# Shaping a helical minibinder for an inorganic diphosphatase

The target was an inorganic diphosphatase from the Bacteroidota/Chlorobiota group, a member of the enzyme family that splits pyrophosphate into phosphate. Its binding site combined a helical stretch, a few strand residues and the surrounding loops. The binder was a 66-residue miniprotein.

Target sequence: MAKSFTGMLPTAYSPAFLKLFARSLHWEAWEQLIRQNGWTIDRPYRSRHPLFPEIIYPIDYGYINGTRSSDGEPVDLFVGRGHRGLVGAILTIDRRRGKREVKFLYNCTAEEVYLVNGFINFDRRLLEGFLVLRYPMSSLWSDSG

Starting binder: DKVTHILYRSLFINIIKELVKMGDIEQARIILEDYFEDFPGKGPDNWSDDDKLDRELRELYEKLLA

Folding the sequences together gives this model.
């Protein structure tokens, strides 16, 4: 069984753990990696989810070029239309596959962060996501970006 | 890749450090076990004094064994 981050399969991430994760992640280094490597979009805005065709990608989704997680797959990201760089991550629990991942939120506006959260959590019995923000949501709203 | 591998290893180690500071030794041990599972070539038998992350993890490991 392939894993990309943390081998734990919790029922959910606690708020205390999410705060710890936010303090421990190297935001600047990940941002630099995204900028240097660039990304490839393989699920563009408004494309259909490959397994659940009624579920539509709300913003571009793909992966950071030249990256490999522990399972050999590239590191995923959502790319928005803003300009703030790396603004957060969403920690996902895929209950169908028993897999946990970190998906980065790059150039996402505040509204796009909400859309991604809704998209990931469309059916929490199948996939559940937990937002970790680099900046407070209030900061993202005030800049519109 | 090498950069991604280092960033994930460092994240685990930072989380373990914080849990130890908070006195949550049981959770720190759980995260440490997850580290060994996610990075199987980085167990105690393979630590190098030339690798900064291995040195940091050794110090934490000794605290968690006590």
């Amino acid at each position: 069984m392939a894993k990309s981050f943390t081998g734990m399969l919790p029922t959910a991430y606690s708020p205390a753990f999410l705060k710890l994760f936010a303090r421990s992640l190297h935001w600047e280094a990940w941002e630099q990696l995204i900028r240097q490597n660039g990304w490839t979009i393989d699920r563009p805005y408004r494309s259909r989810h490959p397994l659940f065709p009624e579920i539509i990608y709300p913003i571009d989704y793909g992966y950071i070029n030249g990256t490999r997680s522990s399972d050999g797959e590239p590191v995923d990201l959502f790319v928005g239309r803003g300009h703030r760089g790396l603004v957060g991550a969403i920690l996902t629990i895929d209950r169908r596959r028993g897999k946990r991942e970190v998906k980065f939120l790059y150039n996402c506006t505040a509204e796009e962060v909400y859309l991604v959260n809704g998209f990931i959590n469309f059916d929490r019995r199948l996939l559940e996501g937990f937002l970790v923000l680099r900046y407070p949501m209030s900061s993202l709203w005030s800049d519109s970006g | 890749d090498k950069v991604t591998h280092i960033l994930y290893r460092s994240l685990f180690i930072n989380i373990i450090k914080e849990l130890v500071k908070m006195g949550d030794i049981e959770q720190a041990r759980i995260i440490l076990e997850d580290y060994f599972e996610d990075f199987p070539g980085k167990g105690p038998d393979n630590w190098s004094d030339d690798d900064k992350l291995d040195r940091e993890l050794r110090e934490l490991y000794e605290k968690l064994l006590a």

At the start, the binder's first helix lay along the target's F17, L20, F21, H26 and W30, while its N-terminus reached the target loop around R68. Each design was made from the best one so far, called the parent, and compared with it. All structures and outcomes here were computed, with effects judged by comparing predicted interfaces, and nothing was measured.

## The N-terminus and the second helix

With D1Y/V3F/D34S, the binder was predicted to bind far less avidly than the starting design. In the parent, D1 hydrogen-bonded to the backbone of target R68, V3 rested on target L33, and D34 grazed target G7. Afterwards the binder could not be placed reliably, so there were no new contacts to read. Two aromatic rings may have crowded the N-terminus, but the three changes could not be separated.

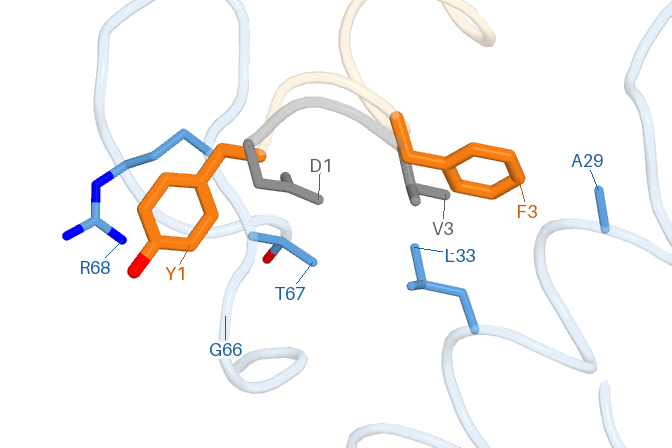
D1Y and V3F near target A29, L33 and G66 to R68, with old side chains in gray, new ones in orange and target residues in blue. In every panel, a dashed line is a polar contact in that particular model; the description keeps to bonds found in a majority of the models.

Next came D34M, and predicted affinity improved. The aspartate on the second helix had hardly reached the target, whereas methionine lay against target P10 and R100. A flexible, nonpolar side chain suits a proline ring and the hydrocarbon stem of an arginine. The binder's E37 and D38 also formed salt bridges with R100, although its N14 lost a hydrogen bond to target H26. The change seemed to draw the second helix into the interface, and this design became the parent.

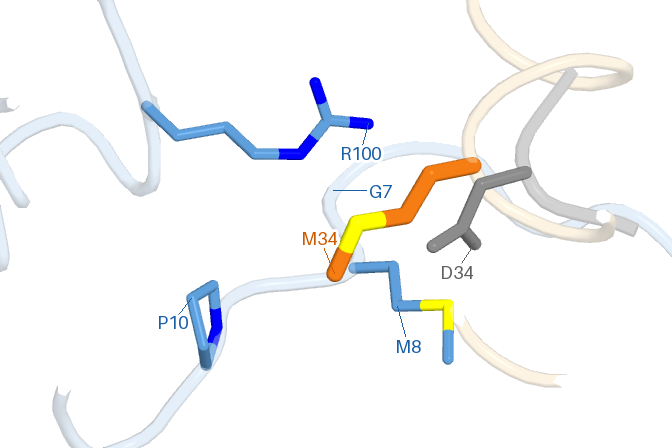
D34M with target G7, M8, P10 and R100.

## The nonpolar face of the first helix

The computed effect of L11V was a reduction in binding. Valine touched the same target residues as leucine: F21, S24 and L25. Elsewhere, the binder's D1, V3 and S10 lost contacts, while D38 and F39 gained some with target S70. Valine is shorter and less comfortable in a helix, so it may have altered how the helix sat, though the local contacts did not explain the loss.

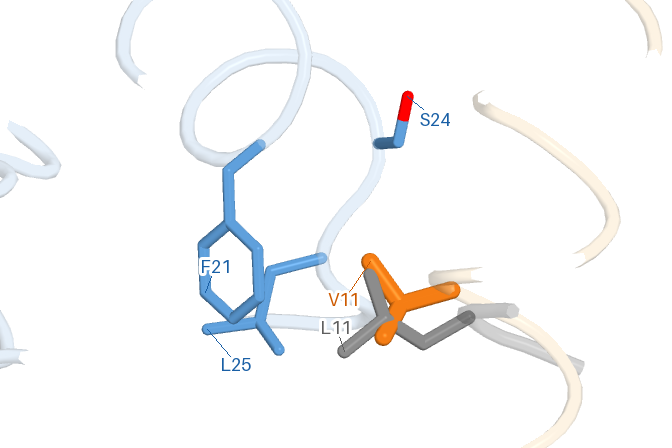
L11V with target F21, S24 and L25.

The Y8A/L19A variant was predicted to fall far short of the parent. Y8 had lain against target W30 and S69, and alanine kept no lasting contact. At position 19, a firm contact with target L20 dwindled to a graze. Both changes stripped away surface that could be buried against the target, and either or both could have caused the drop.

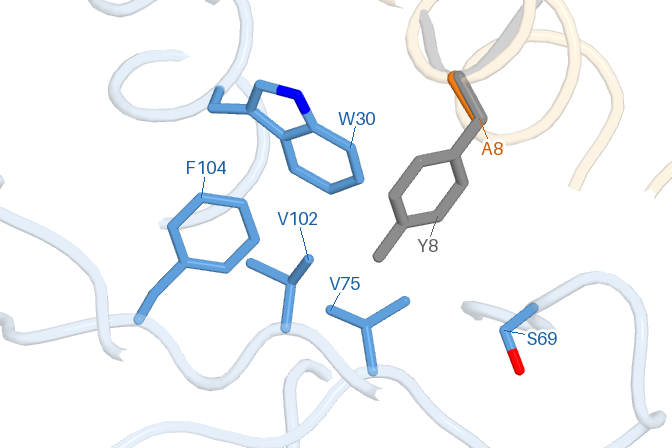
Y8A with target W30, S69, V75, V102 and F104.

Once the binder acquired H5Q/Y8F, the complex was expected to be more stable. H5 had only brushed target R68 and S69, while glutamine hydrogen-bonded to the R68 backbone. F8 kept the contact with target W30 and now met V75 and V102 in place of S69. Losing the tyrosine hydroxyl plausibly let the ring settle among these nonpolar residues, although the credit belonged to the pair. Both changes joined D34M in the new parent.

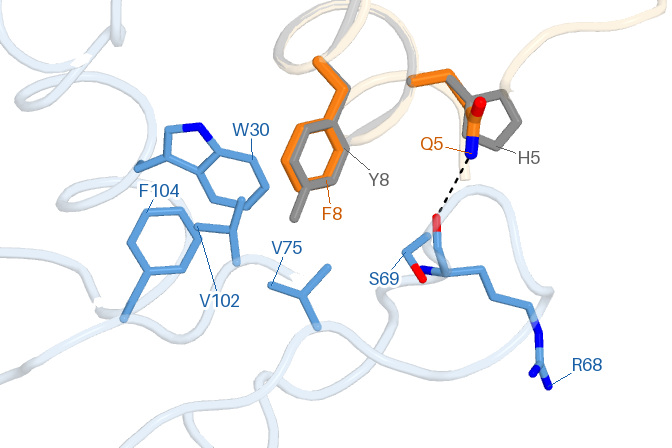
Y8F and H5Q with target W30, R68, S69, V75, V102 and F104.

With L7M/L11A, the modelled binder held the target less avidly. Methionine kept the contacts of L7 with target A29 and W30 but lost H26. Alanine at position 11 still touched target S24 and L25 but no longer reached F21. New contacts from the binder's T4 and F8 did not make up the difference. Shrinking L11 was a reasonable suspect, given the valine result, but L7M was not tested alone.

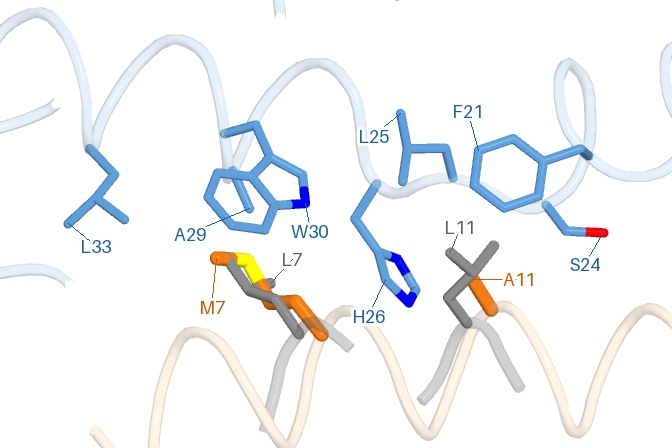
L7M and L11A with target F21, S24, L25, H26, A29, W30 and L33.

For I15T/D38P, predicted affinity worsened sharply. I15 had fitted against target F17, L20 and F21, and the smaller, polar threonine lost F21. On the second helix, proline still touched target R100 but gave up the salt bridge and the contact with S70. Proline also lacks the backbone hydrogen that normally holds a helix together. Each change therefore had a plausible cost, with no way to divide the blame.

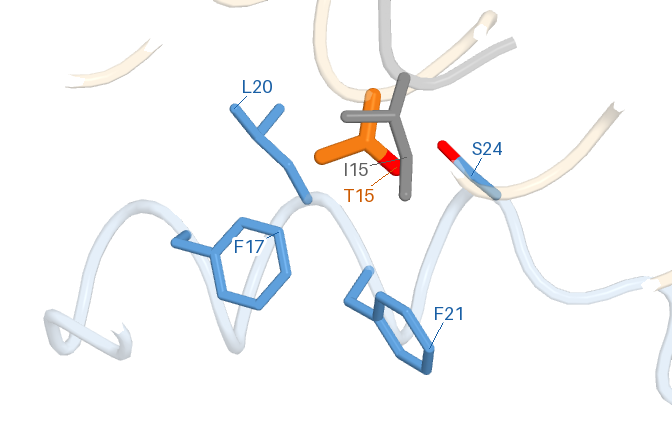
I15T with target F17, L20, F21 and S24.

The modelled effect of L7N/I30A was a large reduction in binding. L7 had covered target H26, A29 and W30, and I30 had rested on target M8. Neither replacement stayed in touch with the target, and the binder shifted, with its T4 making backbone hydrogen bonds to target G66 and R68. Removing a nonpolar contact from each helix at once probably left too little to hold the original arrangement.

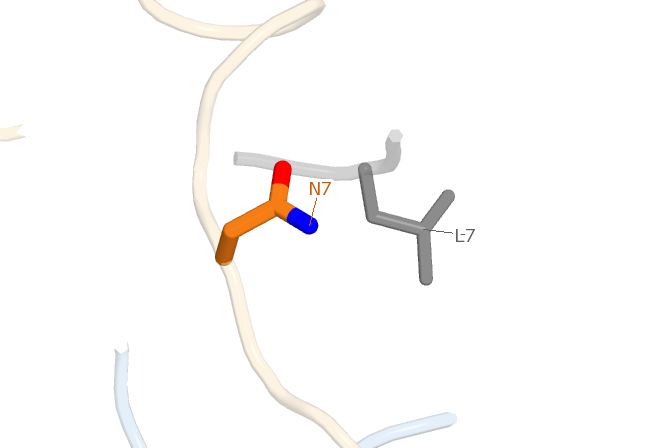
L7N, with the old binder laid onto the new pose and no target residue close enough to be drawn.

## Along the rim of the site

The D1G variant roughly matched the parent in predicted binding. Glycine lost the hydrogen bond to the backbone of target R68 and merely skimmed the loop from G66 to R68. Chain ends are often mobile and exposed to water, which may explain why this bond counted for so little. The parent was kept.

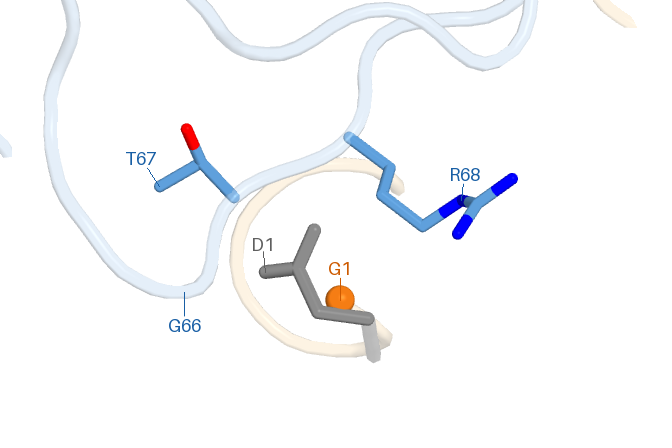
D1G with target G66, T67 and R68.

With L11V/N14R in place, the complex was expected to be about as stable as before. Valine again kept its contacts with target F21, S24 and L25. Arginine preserved the hydrogen bond from position 14 to the backbone of target S24, and its longer side chain also lay against target H26 and hydrogen-bonded to it. Because L11V alone had hurt, arginine may have offset that cost, though the earlier test used a different parent. Neither change was carried forward from this design.

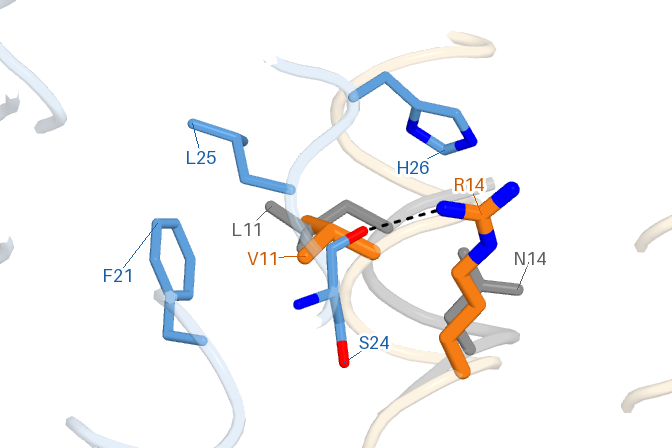
L11V and N14R with target F21, S24, L25 and H26.

With D38L, the binder was predicted to bind less avidly. D38 had touched target S70 and formed a salt bridge with target R100. Leucine lay against R100, and its backbone hydrogen-bonded to S70, but it could not pair with the arginine's positive charge. The binder's E33 and E37 also lost contacts with target M8 and G7. Nonpolar contact was apparently a poor substitute for the charge pair here.

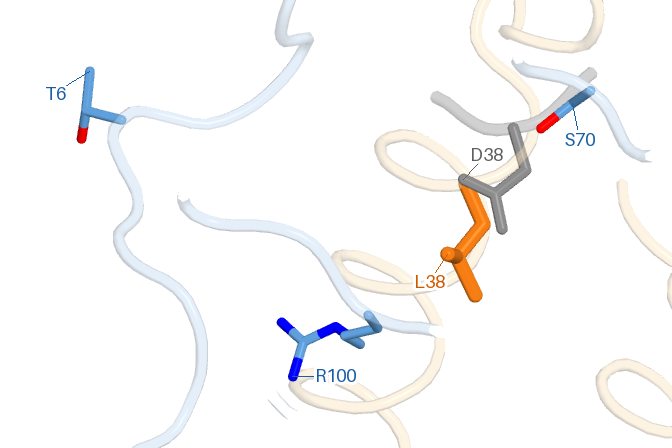
D38L with target T6, S70 and R100.

After L7W, computed affinity was essentially maintained. Tryptophan kept target A29 and W30 and traded H26 for L33, which the binder's V3 stopped touching. Near the N-terminus, T4 took over from D1 and Q5 in hydrogen-bonding to the backbone of target R68. The site seemed to have room for a larger nonpolar group without rewarding it, so leucine stayed.

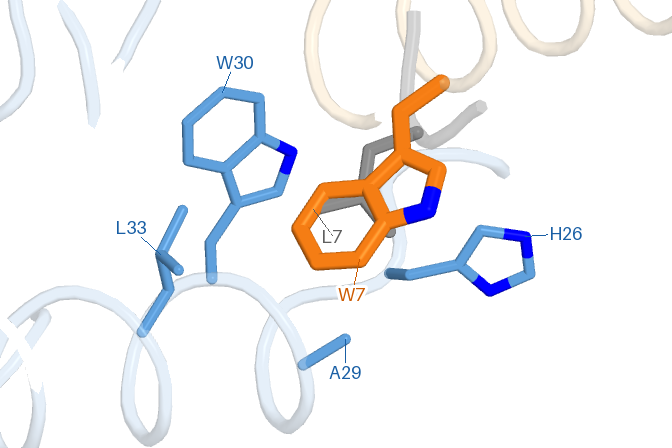
L7W with target H26, A29, W30 and L33.

The predicted effect of D1S on binding was about neutral. Like glycine, serine gave up the hydrogen bond to target R68 and only brushed G66, T67 and R68. Together, the two designs suggested that the aspartate could give way to a small residue at little cost. The parent again stayed as it was.

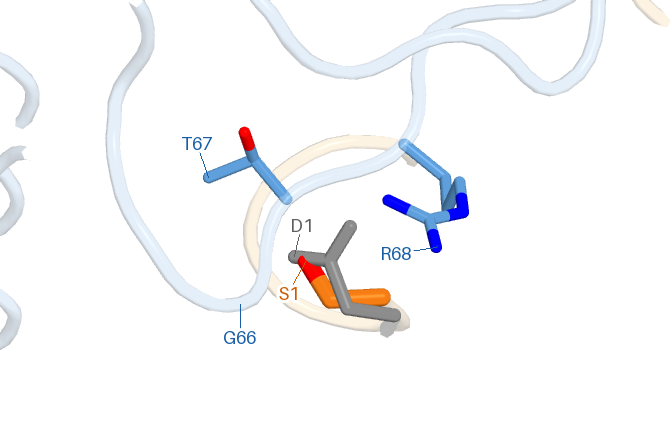
D1S with target G66, T67 and R68.

## Across both helices

The L7P/L11I/E18R variant underperformed the parent by a wide margin in the prediction. The binder shifted, and proline at position 7 touched target S69 instead of H26, A29 and W30. Isoleucine at position 11 kept target F21 and L25 but lost S24. E18 had touched target L20 and formed a salt bridge with target R23, whereas arginine put a second positive charge beside R23. A distorted helix and charge repulsion were both plausible causes, but no change was isolated.

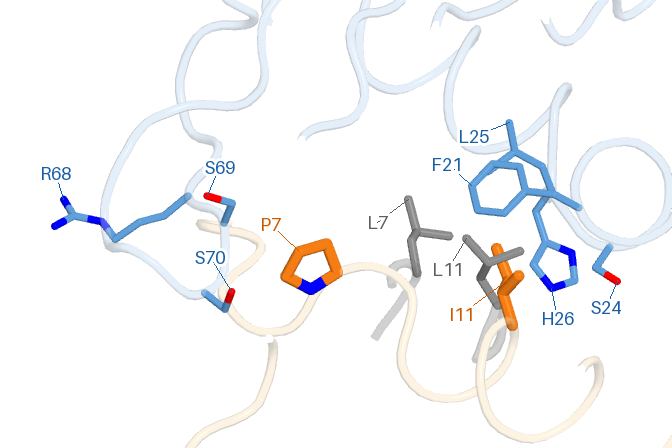
L11I and L7P with target F21, S24, L25, H26, R68, S69 and S70.

Given D38H, the modelled complex was less stable. Histidine, which is mostly uncharged at neutral pH, lost the salt bridge with target R100 and scarcely reached S70. The binder's M34 also came away from target P10 and R100. All three replacements tried at position 38 removed the negative charge and appeared in poorer designs, suggesting that the salt bridge helped hold the second helix in place.

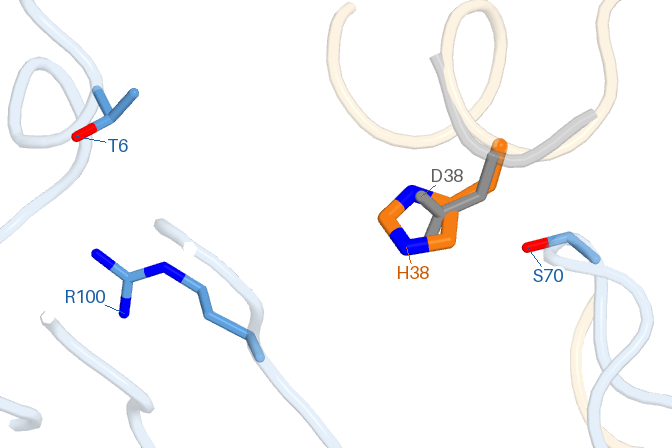
D38H with target T6, S70 and R100.

With T4S/N14R/I31M, the binder was predicted to bind more avidly. T4 had only skimmed the target, while the smaller serine sat against target W30 and T67 and hydrogen-bonded to the R68 backbone, as D1 and Q5 ceased to do so. R14 kept its bond to target S24 and again added contact and a hydrogen bond with H26. M31 touched target F17, just as isoleucine had. The new contacts pointed to positions 4 and 14, but only the trio was shown to improve the prediction, and all three changes were kept.

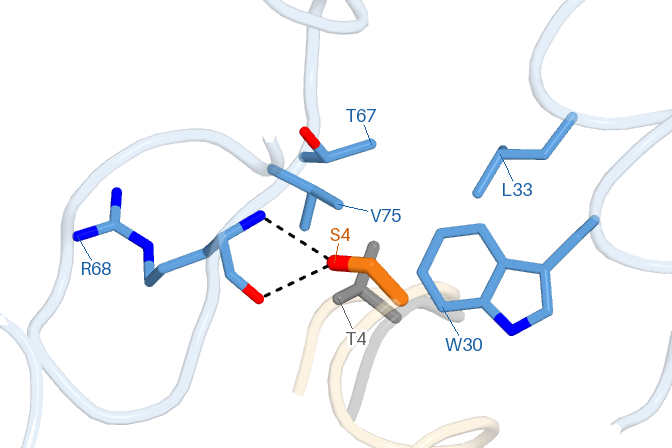
T4S with target W30, L33, T67, R68 and V75.

## What this target wants from a binder

The best design overall carried T4S/H5Q/Y8F/N14R/I31M/D34M. It was predicted to bind far better than the starting design, with a confidently modelled interface.

Final binder: DKVSQILFRSLFIRIIKELVKMGDIEQARIMLEMYFEDFPGKGPDNWSDDDKLDRELRELYEKLLA

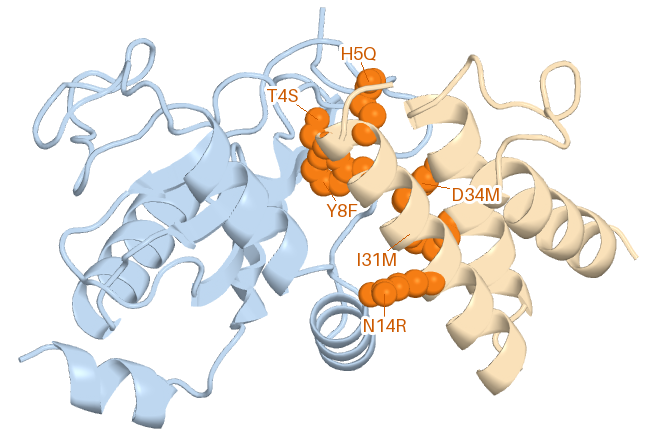
The final complex, with the target in pale blue, the binder in pale orange and side chains that differ from the start as orange spheres.

The predictions favored a continuous nonpolar face on the binder's first helix. That meant leucine or tryptophan at position 7 against target A29 and W30, phenylalanine at 8 among target W30, V75 and V102, and leucine at 11 beside target F21 and L25. The binder's I15 and L19 extended this face toward target F17 and L20, though they were only changed in combinations.

On the second helix, the clearest predicted preferences were methionine at position 34, against target P10 and R100, and a negative charge at 38 to pair with R100. At the rim, the favored design had a small polar residue at 4 and glutamine at 5 by the target's R68 loop, and arginine at 14 bridging target S24 and H26. Position 1 tolerated glycine or serine.

The predictions argued against shortening L11 on its own or removing the charge at 38. More tentatively, because these changes came in groups, they disfavored small or polar residues on the nonpolar face, proline in either helix, aromatic bulk at positions 1 and 3, and a positive charge facing target R23.